Changing a Nanobody Against a Kribbella Toxin

The target is a type II toxin-antitoxin system PemK/MazF family toxin from Kribbella.

Target sequence, possibly one domain of the protein: MSGPTEEVPAMSLLGVPVRRPAIQTAYWMPHELYDETDDRDHPVLVVSVDEVTRMAQVVTRTSNVGAGGPRAVSHPPEPQLQLDKPGWWRVFKRHHVPWVHFADEDVDVLGKIDAKTWERVLQALTGTEGPL

Starting nanobody, numbered sequentially along the chain: QVQLQESGGGLVQPGGSLRLSCAASGDISSIFAVGWYRQAPGHQRELVAVKLEGRRAKYTESVKGRFTISRDNARKMVYLQMNSLKPEDTAVYYCNAQTLAAVLLGLEDGNYWGQGTQVTVSS

In silico complex, binder last:
């Protein structure tokens, strides 16, 4: 079994845990932690991790047909990740999430998405030049 | 640069209430986290309450249910409402504020402290 990912750093100056997110990995996250204006929680996918700023970028998953926006990436059900319905990654809109939010007690790790879908997400992100 | 100034401390009887205020000045738009610490004579400074943007407030166990941290951005204020006060709550209370970078990277730049306000709970 490969060793676990190294946790760096473990704590903020306020004594609140900081947890490094894993790229290609889906999480269940209260919407307040990535988009205060949303009215419901969505699975999020970590598409970049910035070691210097300790920020991550995520995209959300919707199961509503047609709600994926431009260049949406379909993702078949992946029940092992608790993704029981077909969905679409909304690559058009990235959210910036500080690492400290990944340590919130209400955040669940769902798991790494399959490589084929991940490659399609990376390809779709190449065409998005929104603010970083 | 952010400057913090606490007020609202004083002498109160057990079971009483106080509201501590922390006035912030300067560029408060960069502040991601606010908190209150306390230090009694002969003891280490301890975290009392903390509130990060986007997350629920967290409290040390001995004050849960009695203390409430809040932030009023329009007035540039941070508060600590302290109810059901006990002699063990006697301490100097310090307001703390941190930028997002300070929280994430452990930097002292962007980590701001007030000068403290005394709370004394005594019969």
């Amino acid at each position: 079994m490969s060793g676990p990912t190294e946790e760096v750093p473990a704590m903020s100056l306020l004594g609140v845990p900081v947890r490094r997110p894993a790229i290609q990995t889906a999480y269940w996250m209260p919407h307040e932690l990535y988009d205060e204006t949303d009215d419901r929680d969505h699975p999020v996918l970590v598409v970049s991790v910035d070691e210097v700023t300790r920020m991550a970028q995520v995209v959300t998953r919707t199961s509503n047909v047609g709600a994926g926006g431009p260049r949406a990436v379909s993702h078949p059900p992946e029940p092992q990740l608790q993704l029981d319905k077909p969905g679409w990654w909304r690559v058009f809109k990235r959210h910036h999430v500080p690492w400290v939010h990944f340590a919130d007690e209400d955040v669940d790790v769902l798991g790494k998405i399959d490589a084929k879908t991940w490659e399609r997400v990376l390809q779709a992100l190449t065409g998005t030049e929104g603010p970083l | 640069q952010v400057q913090l100034q606490e007020s609202g401390g004083g002498l109160v009887q057990p079971g009483g209430s106080l509201r501590l205020s922390c006035a912030a000045s300067g560029d408060i738009s960069s502040i991601f986290a606010v908190g209150w610490y306390r230090q009694a004579p002969g003891h280490q400074r301890e975290l009392v309450a903390v509130k990060l943007e986007g997350r629920r407030a967290k409290y040390t166990e001995s004050v849960k249910g009695r203390f409430t941290i809040s932030r009023d951005n329009a007035r540039k204020m941070v508060y600590l409402q302290m109810n059901s006060l006990k002699p063990e709550d006697t301490a100097v209370y310090y307001c703390n504020a941190q930028t997002l970078a300070a929280v994430l990277l452990g930097l002292e730049d962007g980590n701001y402290w007030g000068q403290g306000t005394q709370v004394t709970v005594s019969s």

All the structures and binding effects here come from computation rather than measurement.

1. Is the G54Y+R55L+R56L mutant a weaker or stronger partner for the target than the starting nanobody? Prediction: much weaker, it appears. In the binder's CDR2, G54 grazes target E32 and L33. R55 lies against target L33 and H101, hydrogen-bonds to the V100 backbone and forms a salt bridge with D104, while binder R56 pairs with target E105 and D106. The mutant cannot be placed reliably on the target. Removing two positive charges beside an acidic patch is a plausible cause, though the three changes cannot be separated. The starting design remains the reference.

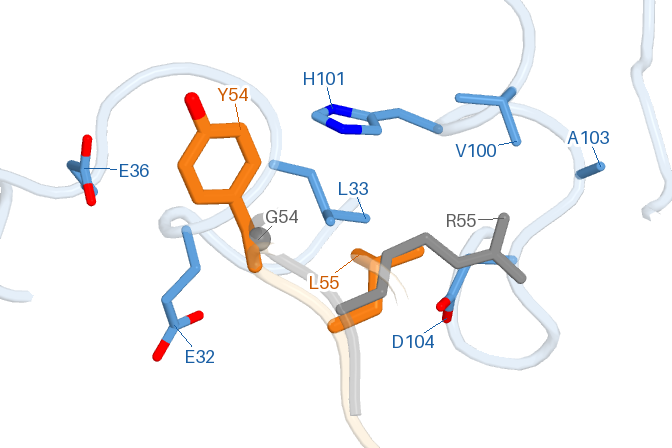
Binder changes R55L and G54Y near target E32, L33, H101 and D104, with old side chains gray, new ones orange and target residues blue. These views use one predicted model apiece and draw its polar contacts as dashes; the text follows the consensus of the predictions, so the two can differ.

2. Give a verdict on L104V: tighter, looser, or the same binding? Prediction: far looser. Binder L104, in CDR3, nestles against target R54, P98 and V100, and its backbone hydrogen-bonds to that arginine. With valine, no dependable complex emerges. Valine is also hydrophobic, but it is shorter and branches closer to the backbone, so shape probably matters here.

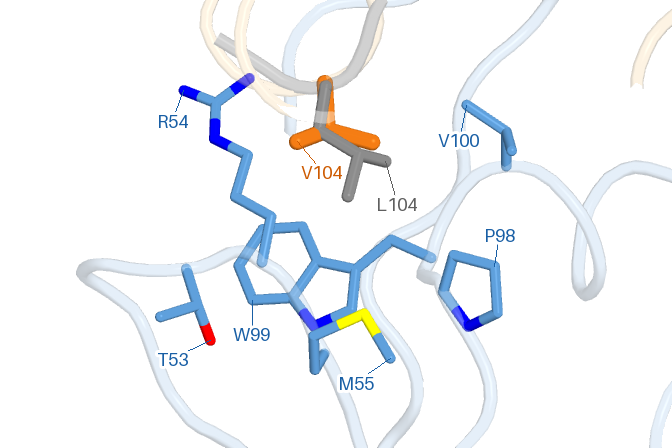
Binder change L104V beside target R54, P98, W99 and V100.

3. Is R56K favourable or unfavourable for binding? Prediction: favourable. The binder's arginine forms salt bridges with target E105 and D106, whereas lysine keeps the charge and pairs only with D106. Elsewhere, binder Y37 moves from target L14 to L13, and binder N111 leaves L13. These contacts do not readily explain the gain, but they suggest that the second bridge is dispensable. R56K joins the reference.

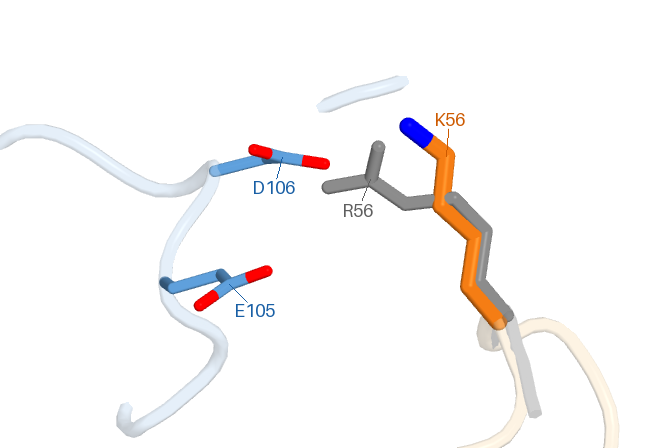
Binder change R56K opposite target E105 and D106.

4. What consequence does Q98D have for binding? Prediction: binding becomes weaker. Binder Q98, in CDR3, only brushes target L13 in the reference. Aspartate sits against target L14, which also regains contact with binder Y37. A charged group gives up favourable interactions with water when it rests on a leucine, and that cost may outweigh the added contact. The glutamine stays.

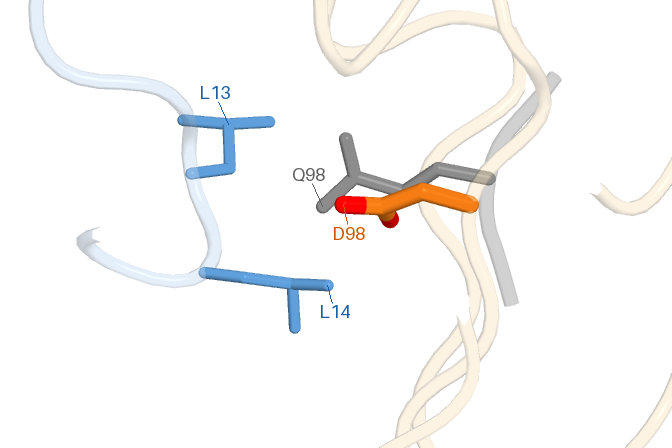
Binder change Q98D next to target L13 and L14.

5. Does V103I make the nanobody a weaker or stronger partner? Prediction: apparently neither. Binder V103, in CDR3, touches target V100, and the larger isoleucine reaches V16 as well. Meanwhile binder F32 loses target V100, and binder Y37 loses both its packing against target L13 and a hydrogen bond to that backbone. Gains and losses may cancel, and the reference keeps valine.

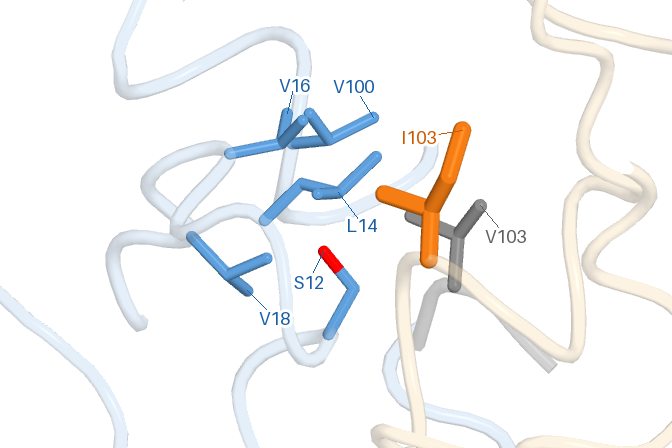
Binder change V103I among target L14, V16, V18 and V100.

6. What is the verdict on V103R: tighter, looser, or the same? Prediction: much looser. The binder's valine offers a small nonpolar surface to target V100, and with arginine the model finds no convincing bound arrangement. Since isoleucine is tolerated, the likely trouble is a long, charged side chain in a hydrophobic spot.

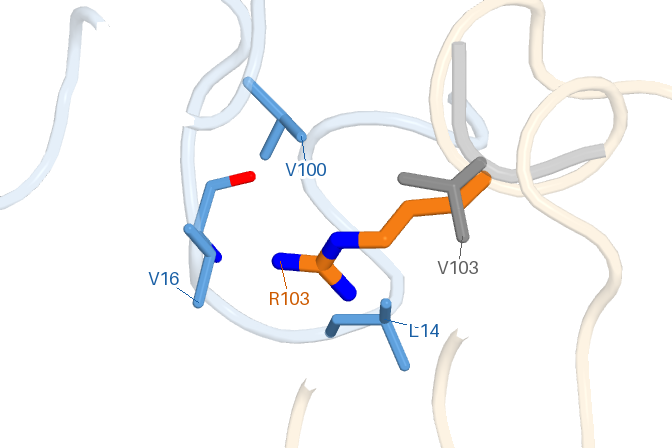
Binder change V103R, laid onto the reference pose, near target L14, V16 and V100.

7. Would you call L52F favourable or unfavourable? Prediction: strongly unfavourable. Binder L52, in CDR2, rests against target V100. The mutant's position on the target is too uncertain to assign new contacts. Phenylalanine preserves the hydrophobic character, so perhaps its rigid ring needs more room than this site offers.

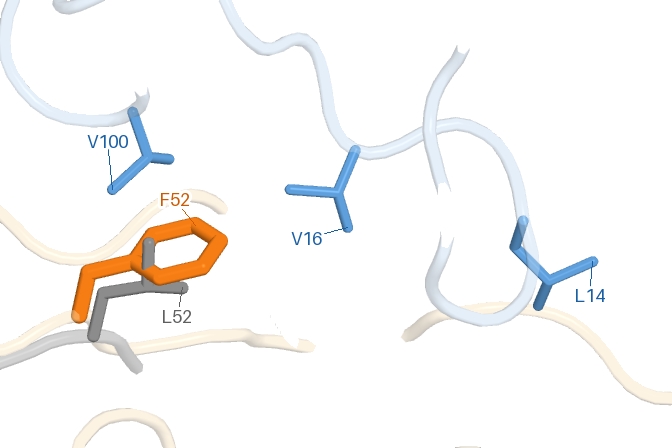
Binder change L52F facing target L14, V16 and V100.

8. What does F32V+R55Y+L100D do to binding? Prediction: binding becomes far weaker. In the reference, binder F32 in CDR1 covers target V100 and H101, binder R55 bridges to target D104, and binder L100 in CDR3 leans on target P98. The mutant has no trustworthy docked structure. Shrinking the ring, removing the positive charge or placing an acid against proline could each be responsible.

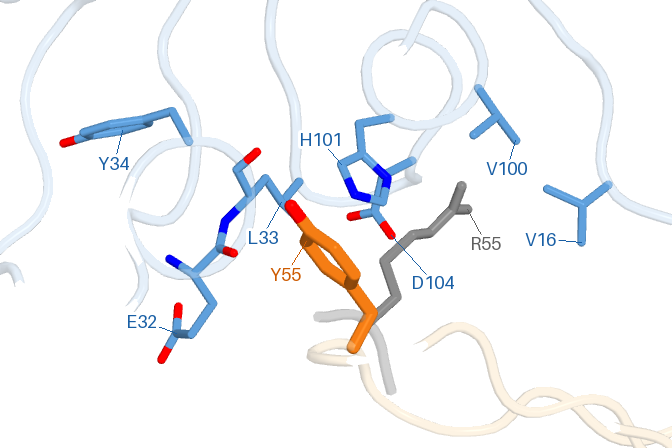
Binder change R55Y, laid onto the reference pose, with target L33, V100, H101 and D104.

9. Is the G54Y mutant a weaker or stronger partner? Prediction: weaker, it appears. Binder G54 makes only glancing contact with target E32, L33 and E36. Tyrosine settles against E36 and binder L52 gains target V16, but the nanobody shifts on the target. Accommodating the ring may disturb the wider fit, and the change is not kept.

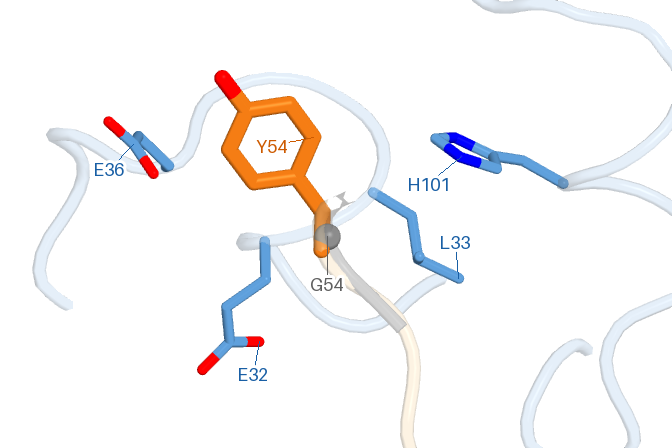
Binder change G54Y beside target E32, L33, E36 and H101.

10. Tighter, looser, or the same: how does R55I+Q98F+L104W bind? Prediction: far looser. The changes replace binder R55, with its salt bridge and hydrogen bond, binder Q98, which skims target L13, and binder L104, which fits against target V18, R54, P98 and V100. No credible binding geometry results. Lost polar contacts and an oversized tryptophan are reasonable suspects, but neither is isolated here.

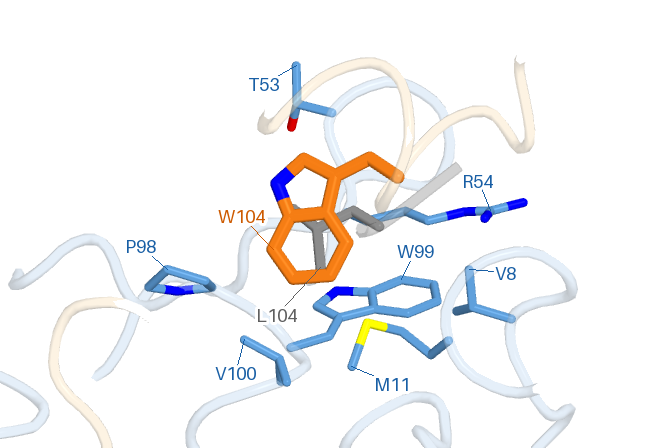
Binder change L104W near target R54, P98, W99 and V100.

11. Is F32Y favourable or unfavourable for binding? Prediction: unfavourable. Binder F32 lies across target V100 and H101. Tyrosine keeps V100 but exchanges packing against H101 for a hydrogen bond. Binder Y37 also switches from target L13 to L14, and binder V50 and L52 gain target V16. The new bond may not repay the cost of taking a hydroxyl out of water, and phenylalanine stays.

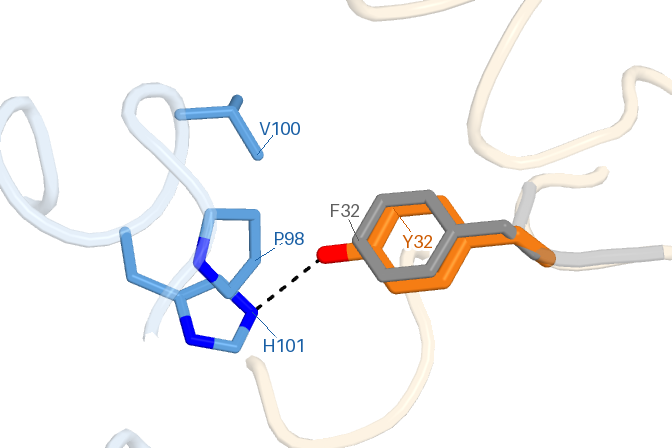
Binder change F32Y against target P98, V100 and H101.

12. What consequence does V50H+R55L+G106R have? Prediction: binding becomes much weaker. Binder V50, in CDR2, touches target L14, binder R55 engages target L33, V100, H101 and D104, and binder G106, in CDR3, has no lasting contact. The model cannot settle on a complex for the mutant. Every mutant so far that replaces R55 fares badly, which suggests that it matters, although each carries other changes too.

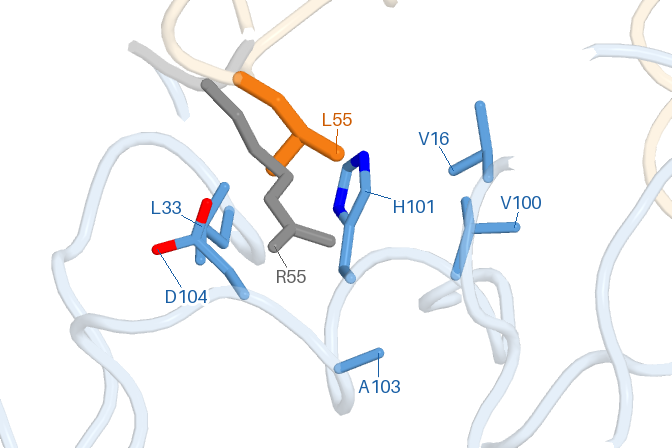
Binder change R55L among target L33, V100, H101 and D104.

13. Does G54K give a weaker or stronger partner? Prediction: stronger, it appears. Where the binder's glycine hardly reaches target E32, L33 and E36, lysine lies against E36, and binder V50 and L52 gain target V16. Tyrosine also reaches E36, so that contact alone is not the explanation. A flexible, positive side chain probably suits these acidic neighbours better, although no salt bridge is modelled. The reference now carries G54K+R56K.

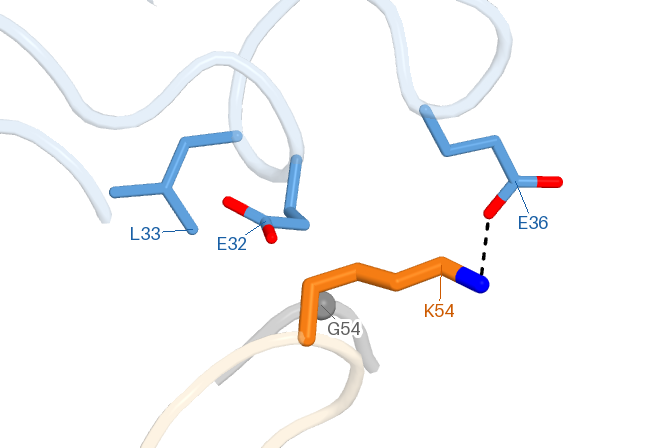
Binder change G54K next to target E32, L33 and E36.

14. Give a verdict on K56L: tighter, looser, or the same? Prediction: far looser. Binder K56 forms a salt bridge with target D106, whereas leucine turns to target V16, which binder V50 and L52 no longer touch. Binder R55 picks up target D106 and P30 but loses its hydrogen bond to the V100 backbone, and binder V103 gains target L14. As both arginine and lysine serve at position 56, a positive charge there may help hold CDR2 in place.

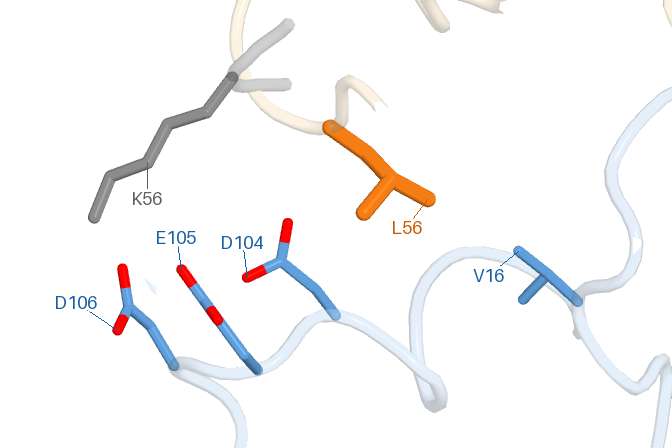
Binder change K56L with target V16, D104, E105 and D106.

15. Should we count L104I as favourable or unfavourable? Prediction: strongly unfavourable. Like leucine, the binder's isoleucine touches target R54 and V100 and makes the backbone hydrogen bond to R54, but it misses target P98. The two side chains are isomers, so size is an unlikely cause. Together with L104V, this suggests that branching next to the backbone fits poorly here.

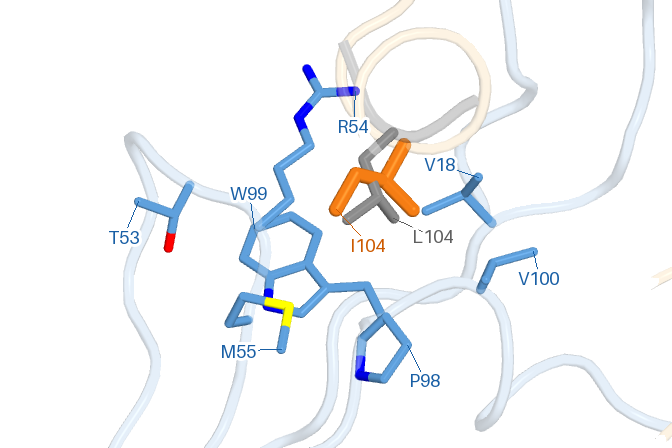
Binder change L104I beside target V18, R54, P98 and V100.

16. How does V50I+V103I+N111I affect binding? Prediction: binding becomes much stronger. Binder N111, in CDR3, has no persistent contact in the reference, whereas isoleucine lies against target L13 and L14. Binder I103 keeps target V100 and adds V16, while binder I50 touches V16 more lightly than valine does. Binder E108 gains target L13 and framework W113 gains target L14, though binder L52 loses target V16 and V100. Covering the two leucines may drive the gain, but this mutant alone cannot assign the credit. All three changes enter the reference.

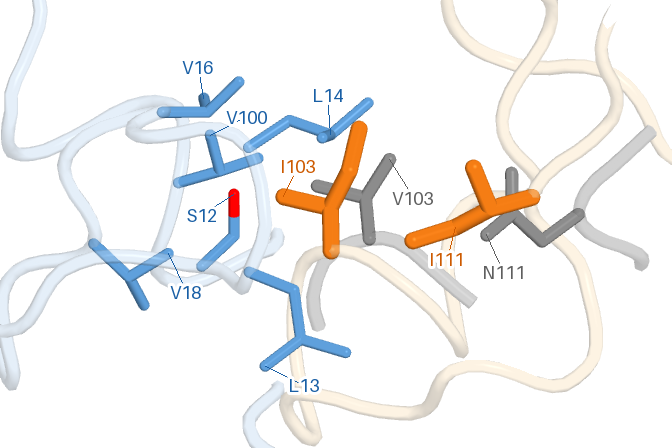
Binder changes V103I and N111I near target L13, L14, V16 and V100.

17. Is the I111N mutant a weaker or stronger partner? Prediction: much weaker, it appears. Binder I111 covers target L13 and L14, while the restored asparagine merely grazes L14. Binder E108 loses target L13. Binder Y37 gains packing and a hydrogen bond to the backbone at target L14, and binder L52 regains target V16, apparently without compensating. Because I50 and I103 remain, this reversal isolates I111 as a major contributor, probably through hydrophobic contact. Isoleucine stays.

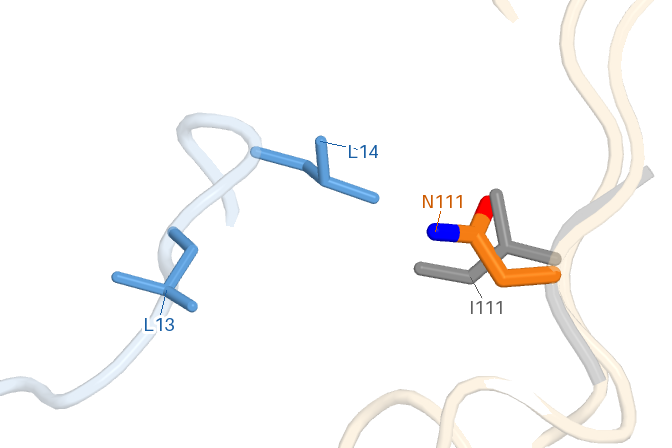
Binder change I111N opposite target L13 and L14.

The best design overall is mutant 16, which carries V50I+G54K+R56K+V103I+N111I and is predicted to bind far more strongly than the start, with a confidently modelled interface.

Final sequence: QVQLQESGGGLVQPGGSLRLSCAASGDISSIFAVGWYRQAPGHQRELVAIKLEKRKAKYTESVKGRFTISRDNARKMVYLQMNSLKPEDTAVYYCNAQTLAAILLGLEDGIYWGQGTQVTVSS

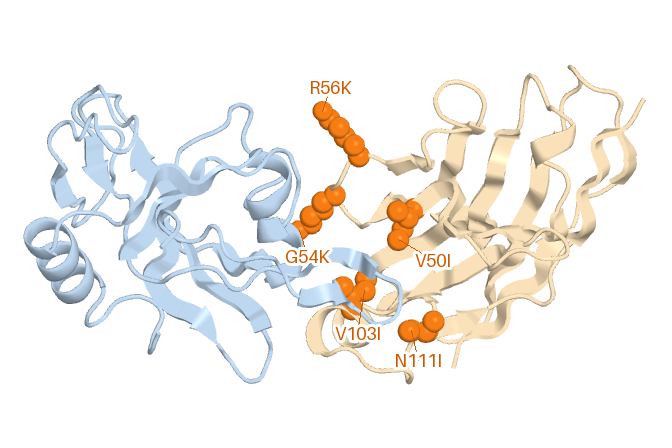
The whole final complex, with the target pale blue, the binder pale orange and side chains that differ from the start as orange spheres.

What, then, does this target want from a binder? In CDR2, the predictions favour positive side chains facing acidic ones: binder K54 beside target E36, binder R55 paired with target D104, and binder K56 paired with target D106. R55 also hydrogen-bonds to the target backbone, though it is never changed alone.

Elsewhere, they favour well-fitted hydrophobic side chains. Binder I111 covers target L13 and L14, joined by binder Q98, E108 and W113. Binder L104 fits against target R54, P98, W99 and V100, and binder F32 against target V100 and H101. Binder L100, I103 and L105 meet target P98, V16 and R54 respectively, although neither I103 nor I50 has a demonstrated benefit of its own in these predictions.

In the binder, the predictions argue against valine or isoleucine at 104, phenylalanine at 52, tyrosine at 32 or 54, aspartate at 98, arginine at 103, leucine at 56 and asparagine at 111. Several of these add contacts and still fare worse, so matching the local charge and shape appears to matter more than simply touching more of the target.